Computed effects of single mutations in an antibody Fv against a phage tail assembly chaperone

The target is a phage tail assembly chaperone from unclassified Roseateles, and the sequence shown may be one domain of it. The binder is an antibody Fv, a paired heavy and light variable domain. All structures and all effects on binding given here were computed by a prediction model; none was measured in a laboratory.

Target sequence: MNKDQAPPIAFILGAALMNFTWTVNVPVPGQDQYQFAKLPLEFVQVDQAQLDKFRGIGLAEGEALPSDADIVRRVVVGWPDLKNAAGEPVPFSPEALEQLMLAPIVRSAIVATYMAAMSGGAARKNG

Starting design, heavy chain then light chain: VH: EVQLVESGGGLVQPGGSLRLSCAASGFIFGLSEYHWVRQAPGKGLEWVGALDITGLKGYNSNLKSRFTISRDTSKNTVYLQMNSLRAEDTAVYYCARQDQAYRGNSFDYWGQGTLVTVSS VL: DIQMTQSPSSLSASVGDRVTITCRASESVGSFFSWYQQKPGKAPKLLIYNANNLESGVPSRFSGSGSGTDFTLTISSLQPEDFATYYCKQEYYDPITFGQGTKVEIK

Residues are numbered sequentially along each chain, so the numbers do not follow an antibody numbering scheme.

The modelled site centered on target strands, with T21, W22, T23 and N25 in one stretch and Q35, F36, A37, K38 and P40 in another. A helical patch of small residues (A112, T113, A116) lay beside them, and loops near the N-terminus, around D32 and at the C-terminal end formed the rim. In the starting model, heavy L31, I53 and Q100 contacted target W22, while heavy T54 sat against A112 and T113. Heavy E33 paired with the positive charge of K38 and hydrogen-bonded to N25, which heavy D52 also reached. Heavy Y102 and light Y92 and D94 made backbone-to-backbone hydrogen bonds to the target strands. Each mutation below was made on the best design so far.

1. As a variant of the starting design, light D94->T was predicted to be a stronger binder of the target. Position 94 lies in CDR-L3, opposite target Q35 and F36. The aspartate bonded to Q35 through its backbone and touched both residues. Threonine kept the backbone pairing with F36, and its side chain added hydrogen bonds to Q35 and to the F36 backbone. A small, uncharged hydroxyl side chain probably suits this strand better than an acid. Light Y93 lost its hydrogen bond to Q35 in the same model, without reversing the gain. The mutation was carried forward.

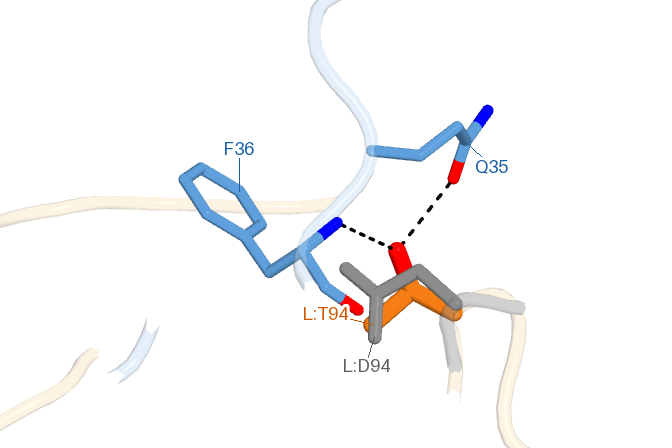
Close-up of light D94->T with target residues Q35 and F36; the old side chain is gray, the new one orange and the target blue. Each close-up shows one of several predicted models, with close polar atoms joined by dashes; the description keeps to bonds found in a majority of the models.

2. Variant light S56->H, scored against the target, gave no change in predicted affinity. This CDR-L2 position lies at the rim, near the target's N-terminus. Serine made only a marginal contact with D4, whereas histidine rested against M1, and light Y49 gained a hydrogen bond to the backbone of K3. The added contacts seemingly contributed little at this edge. The best design so far kept S56.

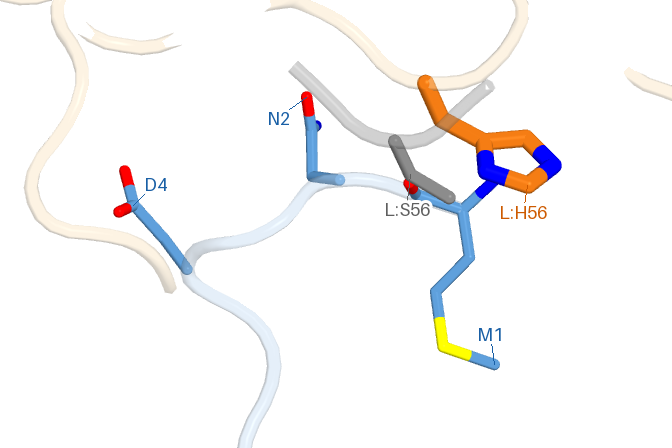
Close-up of light S56->H with target residues M1, N2 and D4.

3. The light Y93->I variant was predicted to be a stronger binder than the best design so far. Position 93 is in CDR-L3, next to the threonine introduced earlier. Tyrosine had lain against target V28, Q35, F36 and A37; isoleucine touched only Q35 and A37. Neighboring light T94 now bonded to Q35 through its backbone instead of its side chain. Isoleucine is smaller and wholly nonpolar, which may suit the contact with A37, but a shorter contact list does not itself explain the gain. The mutation was carried forward.

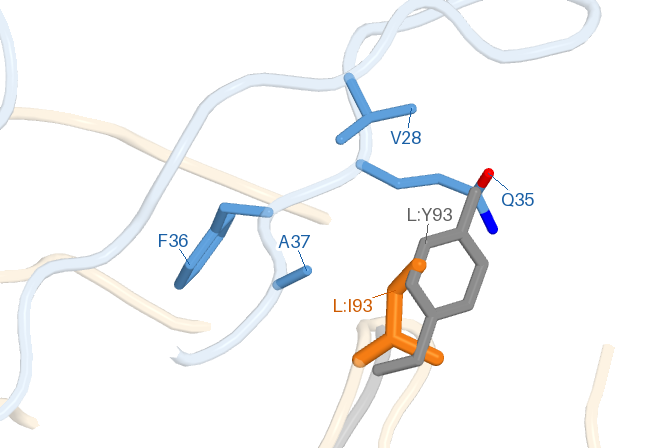
Close-up of light Y93->I with target residues V28, Q35, F36 and A37.

4. As a variant of the best design so far, heavy G30->T was predicted to bind the target equally well. The residue is in CDR-H1, beside the glycine-rich loop near the target's C-terminal end. Glycine scarcely met G121, and threonine made a fuller contact with it. Glycine offers no side chain to grip, so the extra contact was probably worth little. G30 was retained.

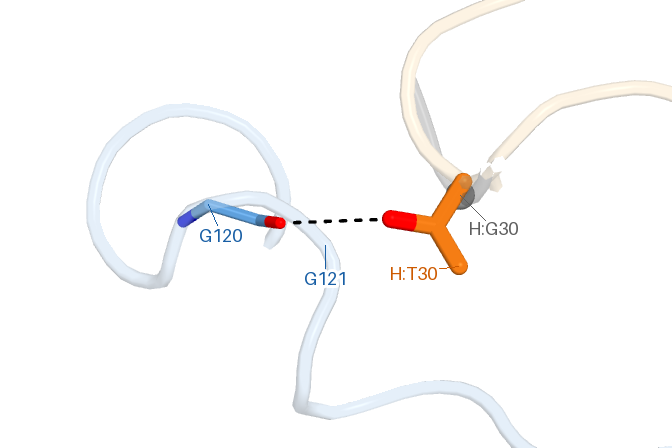
Close-up of heavy G30->T with target residues G120 and G121.

5. Variant heavy L56->T, scored against the target, gave no change in predicted affinity. Position 56 is in CDR-H2, near target N25 and F36. In the model of the best design so far, leucine only grazed N25, although the starting model had placed it against F36. Threonine did contact F36, and heavy R71 reached R124, while heavy K64 lost D32 and light T94 lost its side-chain contact with F36. These gains and losses may have offset one another. L56 was retained.

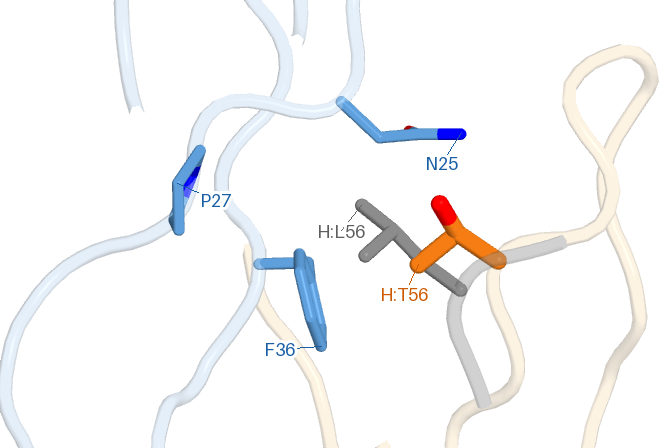
Close-up of heavy L56->T with target residues N25, P27 and F36.

6. The light S56->Y variant was predicted to be no different from the best design so far in binding. This is the CDR-L2 rim position tested earlier with histidine. Serine made slight contact with target N2, and tyrosine lay against it more fully. Neither aromatic replacement improved the prediction, which suggests that added bulk has little value here. S56 stayed in place.

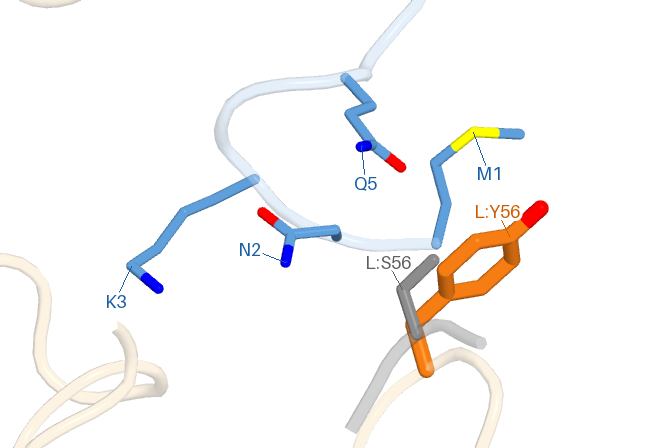
Close-up of light S56->Y with target residues M1, N2, K3 and Q5.

7. As a variant of the best design so far, heavy Y109->R was predicted to bind the target equally well. This CDR-H3 residue had no steady contact with the target. Arginine formed a salt bridge with D4, a sensible pairing of opposite charges, yet the prediction did not improve. A charge pair near the target's N-terminus apparently counted for little. Y109 was retained.

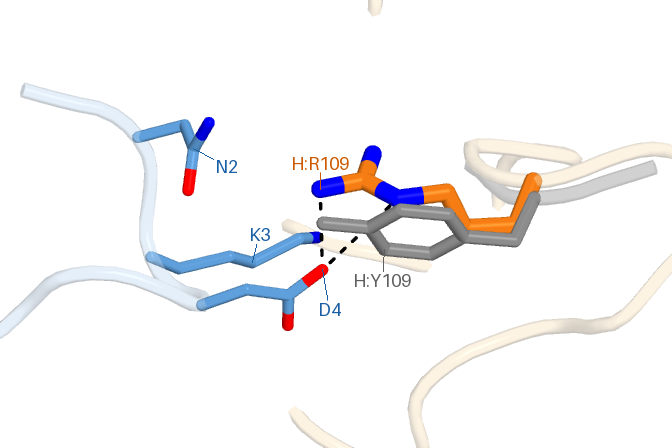
Close-up of heavy Y109->R with target residues N2, K3 and D4.

8. Variant light T94->Y, scored against the target, gave a loss in predicted affinity. Threonine had bonded to Q35 through its backbone and to the F36 backbone through its side chain. Tyrosine kept the backbone pairing with F36 and the contact with its ring, but lost both of those other bonds. Elsewhere, heavy R103 came near K3, a like charge, and heavy K64 lost D32. The larger aromatic side chain probably could not replace threonine's compact polar contact. T94 was retained.

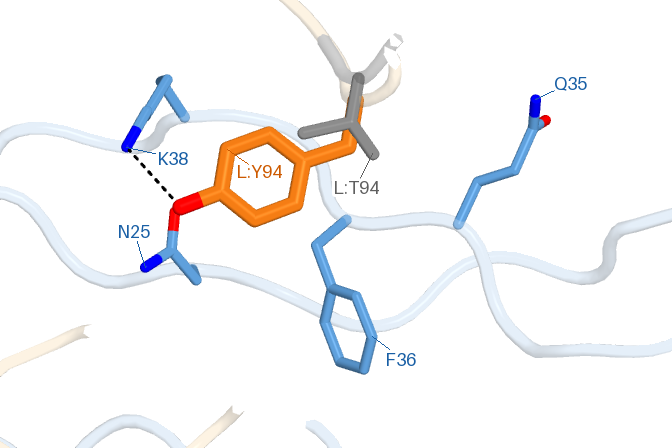
Close-up of light T94->Y with target residues N25, Q35, F36 and K38.

9. The heavy Y59->D variant was predicted to be a weaker binder than the best design so far. Position 59 is in CDR-H2, where the tyrosine's backbone hydrogen-bonded to target Q33. Aspartate kept that bond, so its loss cannot be the cause. Heavy K64 no longer met D32, and light T94 no longer rested on F36, but both contacts had also disappeared with heavy L56->T, at no predicted cost. The contacts therefore leave the result unexplained; replacing a large aromatic residue with a small acid may itself be unfavorable. Y59 was retained.

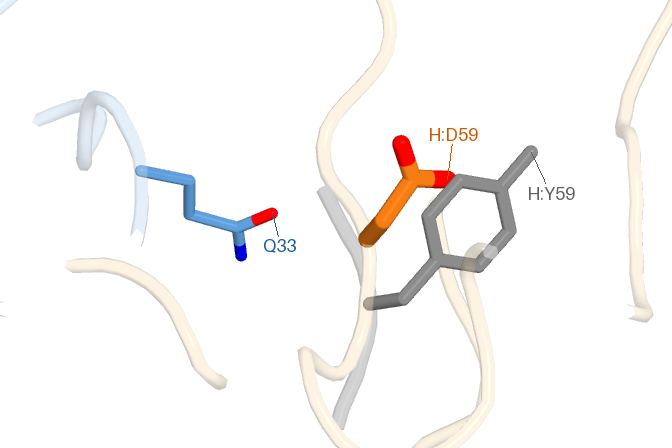
Close-up of heavy Y59->D with target residue Q33.

10. As a variant of the best design so far, heavy D52->S was predicted to be a weaker binder of the target. This CDR-H2 aspartate hydrogen-bonded to target N25 in the middle of the site. Serine is also polar, but it is shorter and uncharged, and it made only a marginal contact with N25. Losing that bond is the likely reason for the decline. D52 was retained.

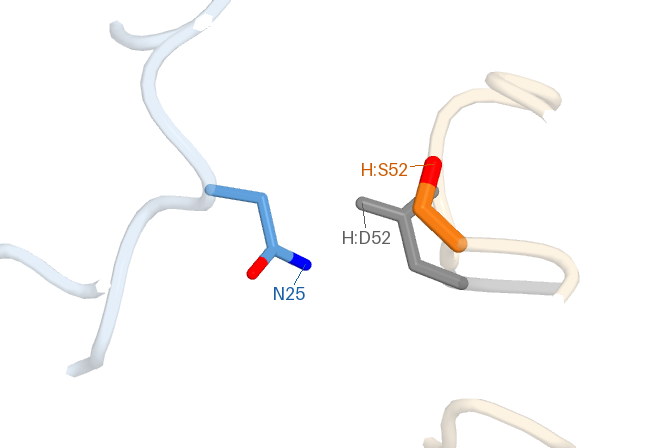
Close-up of heavy D52->S with target residue N25.

11. Variant heavy G58->L, scored against the target, gave no change in predicted affinity. Glycine 58, in CDR-H2, lay close to target Q33 and F36 with little real contact. Leucine settled against F36, and light I93 gained V28. In exchange, the backbone bond from heavy Y59 to Q33 and the contact between heavy K64 and D32 were lost. The new nonpolar contact may only have paid for those losses. G58 was retained.

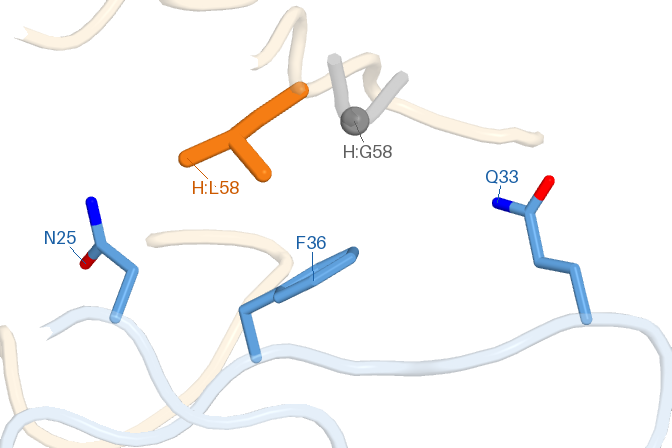
Close-up of heavy G58->L with target residues N25, Q33 and F36.

12. The heavy Q98->E variant was predicted to be a stronger binder than the best design so far. Position 98 is in CDR-H3, near target K38. Glutamine had made little contact with the lysine, whereas glutamate formed a salt bridge with it. The two side chains are similar in size, so the added negative charge is the likely source of the gain. Light T94 lost its side-chain contact with F36, at no evident cost. The mutation was carried forward.

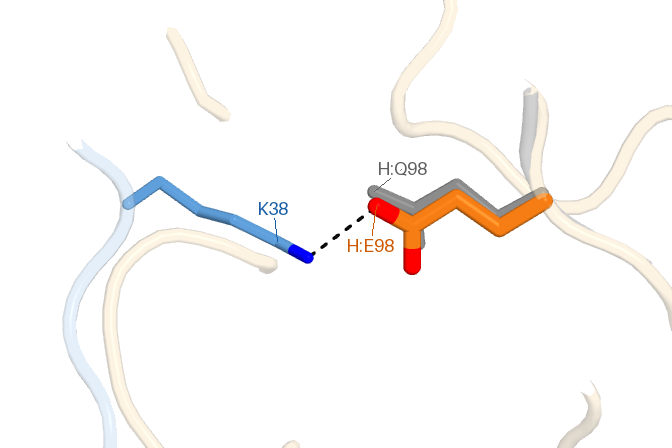
Close-up of heavy Q98->E with target residue K38.

13. As a variant of the best design so far, heavy T54->L was predicted to be a far weaker binder of the target. Threonine 54, in CDR-H2, sat against A112 and T113 on the target helix. Leucine kept A112 but lost T113, and neighboring heavy I53 lost A116. Light T94 regained F36, which did not compensate. The bulkier, nonpolar side chain probably fits poorly against this patch. T54 was retained.

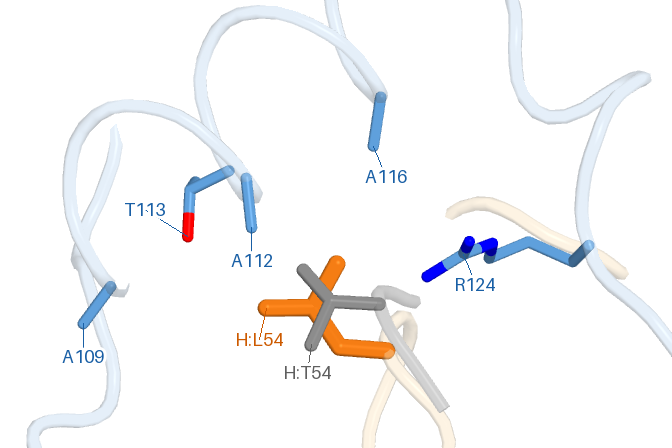
Close-up of heavy T54->L with target residues A109, A112, T113, A116 and R124.

14. Variant heavy Y102->G, scored against the target, gave no change in predicted affinity. Tyrosine 102, in CDR-H3, paired with T21 through its backbone and covered T21, P40 and P80 with its side chain. Glycine lost that cover but kept the backbone pairing and extended it to T23. Heavy A101 gained W22 and heavy R103 formed a salt bridge with D81, while the heavy E33 salt bridge to K38 and the heavy N105 contacts with T23 disappeared. These changes may have balanced out. Y102 was retained.

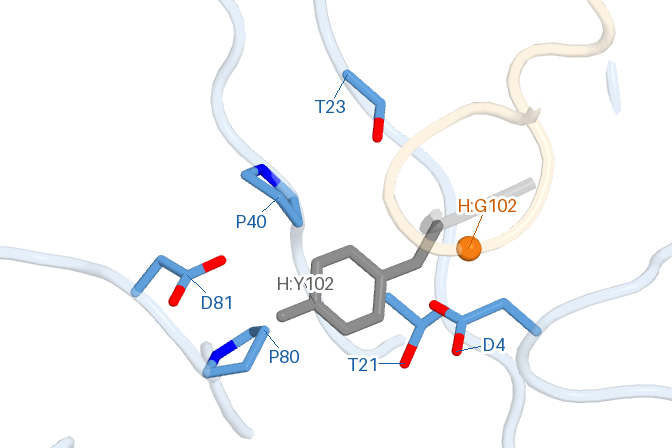
Close-up of heavy Y102->G with target residues D4, T21, T23, P40, P80 and D81.

The overall best design carries light D94->T, light Y93->I and heavy Q98->E, and was predicted to bind far more strongly than the starting design. Its interface was modelled with confidence.

Final design, heavy chain then light chain: VH: EVQLVESGGGLVQPGGSLRLSCAASGFIFGLSEYHWVRQAPGKGLEWVGALDITGLKGYNSNLKSRFTISRDTSKNTVYLQMNSLRAEDTAVYYCAREDQAYRGNSFDYWGQGTLVTVSS VL: DIQMTQSPSSLSASVGDRVTITCRASESVGSFFSWYQQKPGKAPKLLIYNANNLESGVPSRFSGSGSGTDFTLTISSLQPEDFATYYCKQEYITPITFGQGTKVEIK

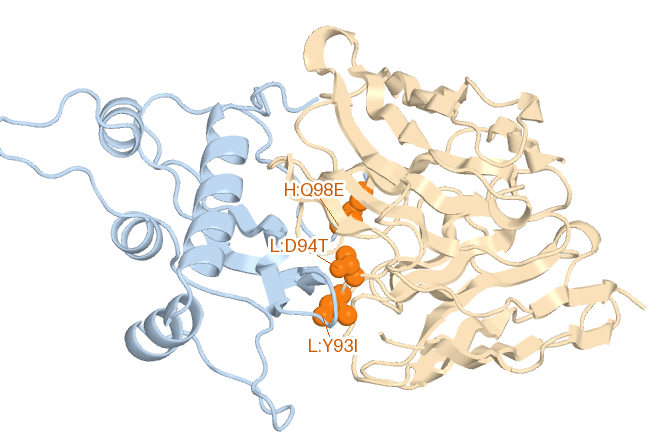
The whole final complex, with the target pale blue, the binder pale orange and the side chains that differ from the start shown as orange spheres.

Taken together, the predictions favor a binder that meets the target's strands with matched polar and charged groups. Around K38 they favor acids: heavy E98 brought a gain, and heavy E33 makes a second salt bridge in the final model, though its own side chain was never varied. At heavy 52, aspartate reaching N25 was preferred to serine. At light 94, a small hydroxyl residue was preferred to both an acid and a large aromatic, while at light 93 isoleucine was preferred to tyrosine for reasons the contacts leave open. Against the helical patch of A112, T113 and A116, heavy 54 should remain threonine; leucine there was the costliest change. Heavy 59 should not become aspartate, although the cause is uncertain.

Other positions appear more tolerant. Heavy 102 accepted glycine, which suggests that its backbone pairing matters more than its side chain. Heavy 56 and 58 accepted changes beside F36 without benefit. Extra contacts at the rim, from light 56 and heavy 30 and 109, also brought no predicted gain, so contact there is a poor substitute for a well-matched partner at the central strands.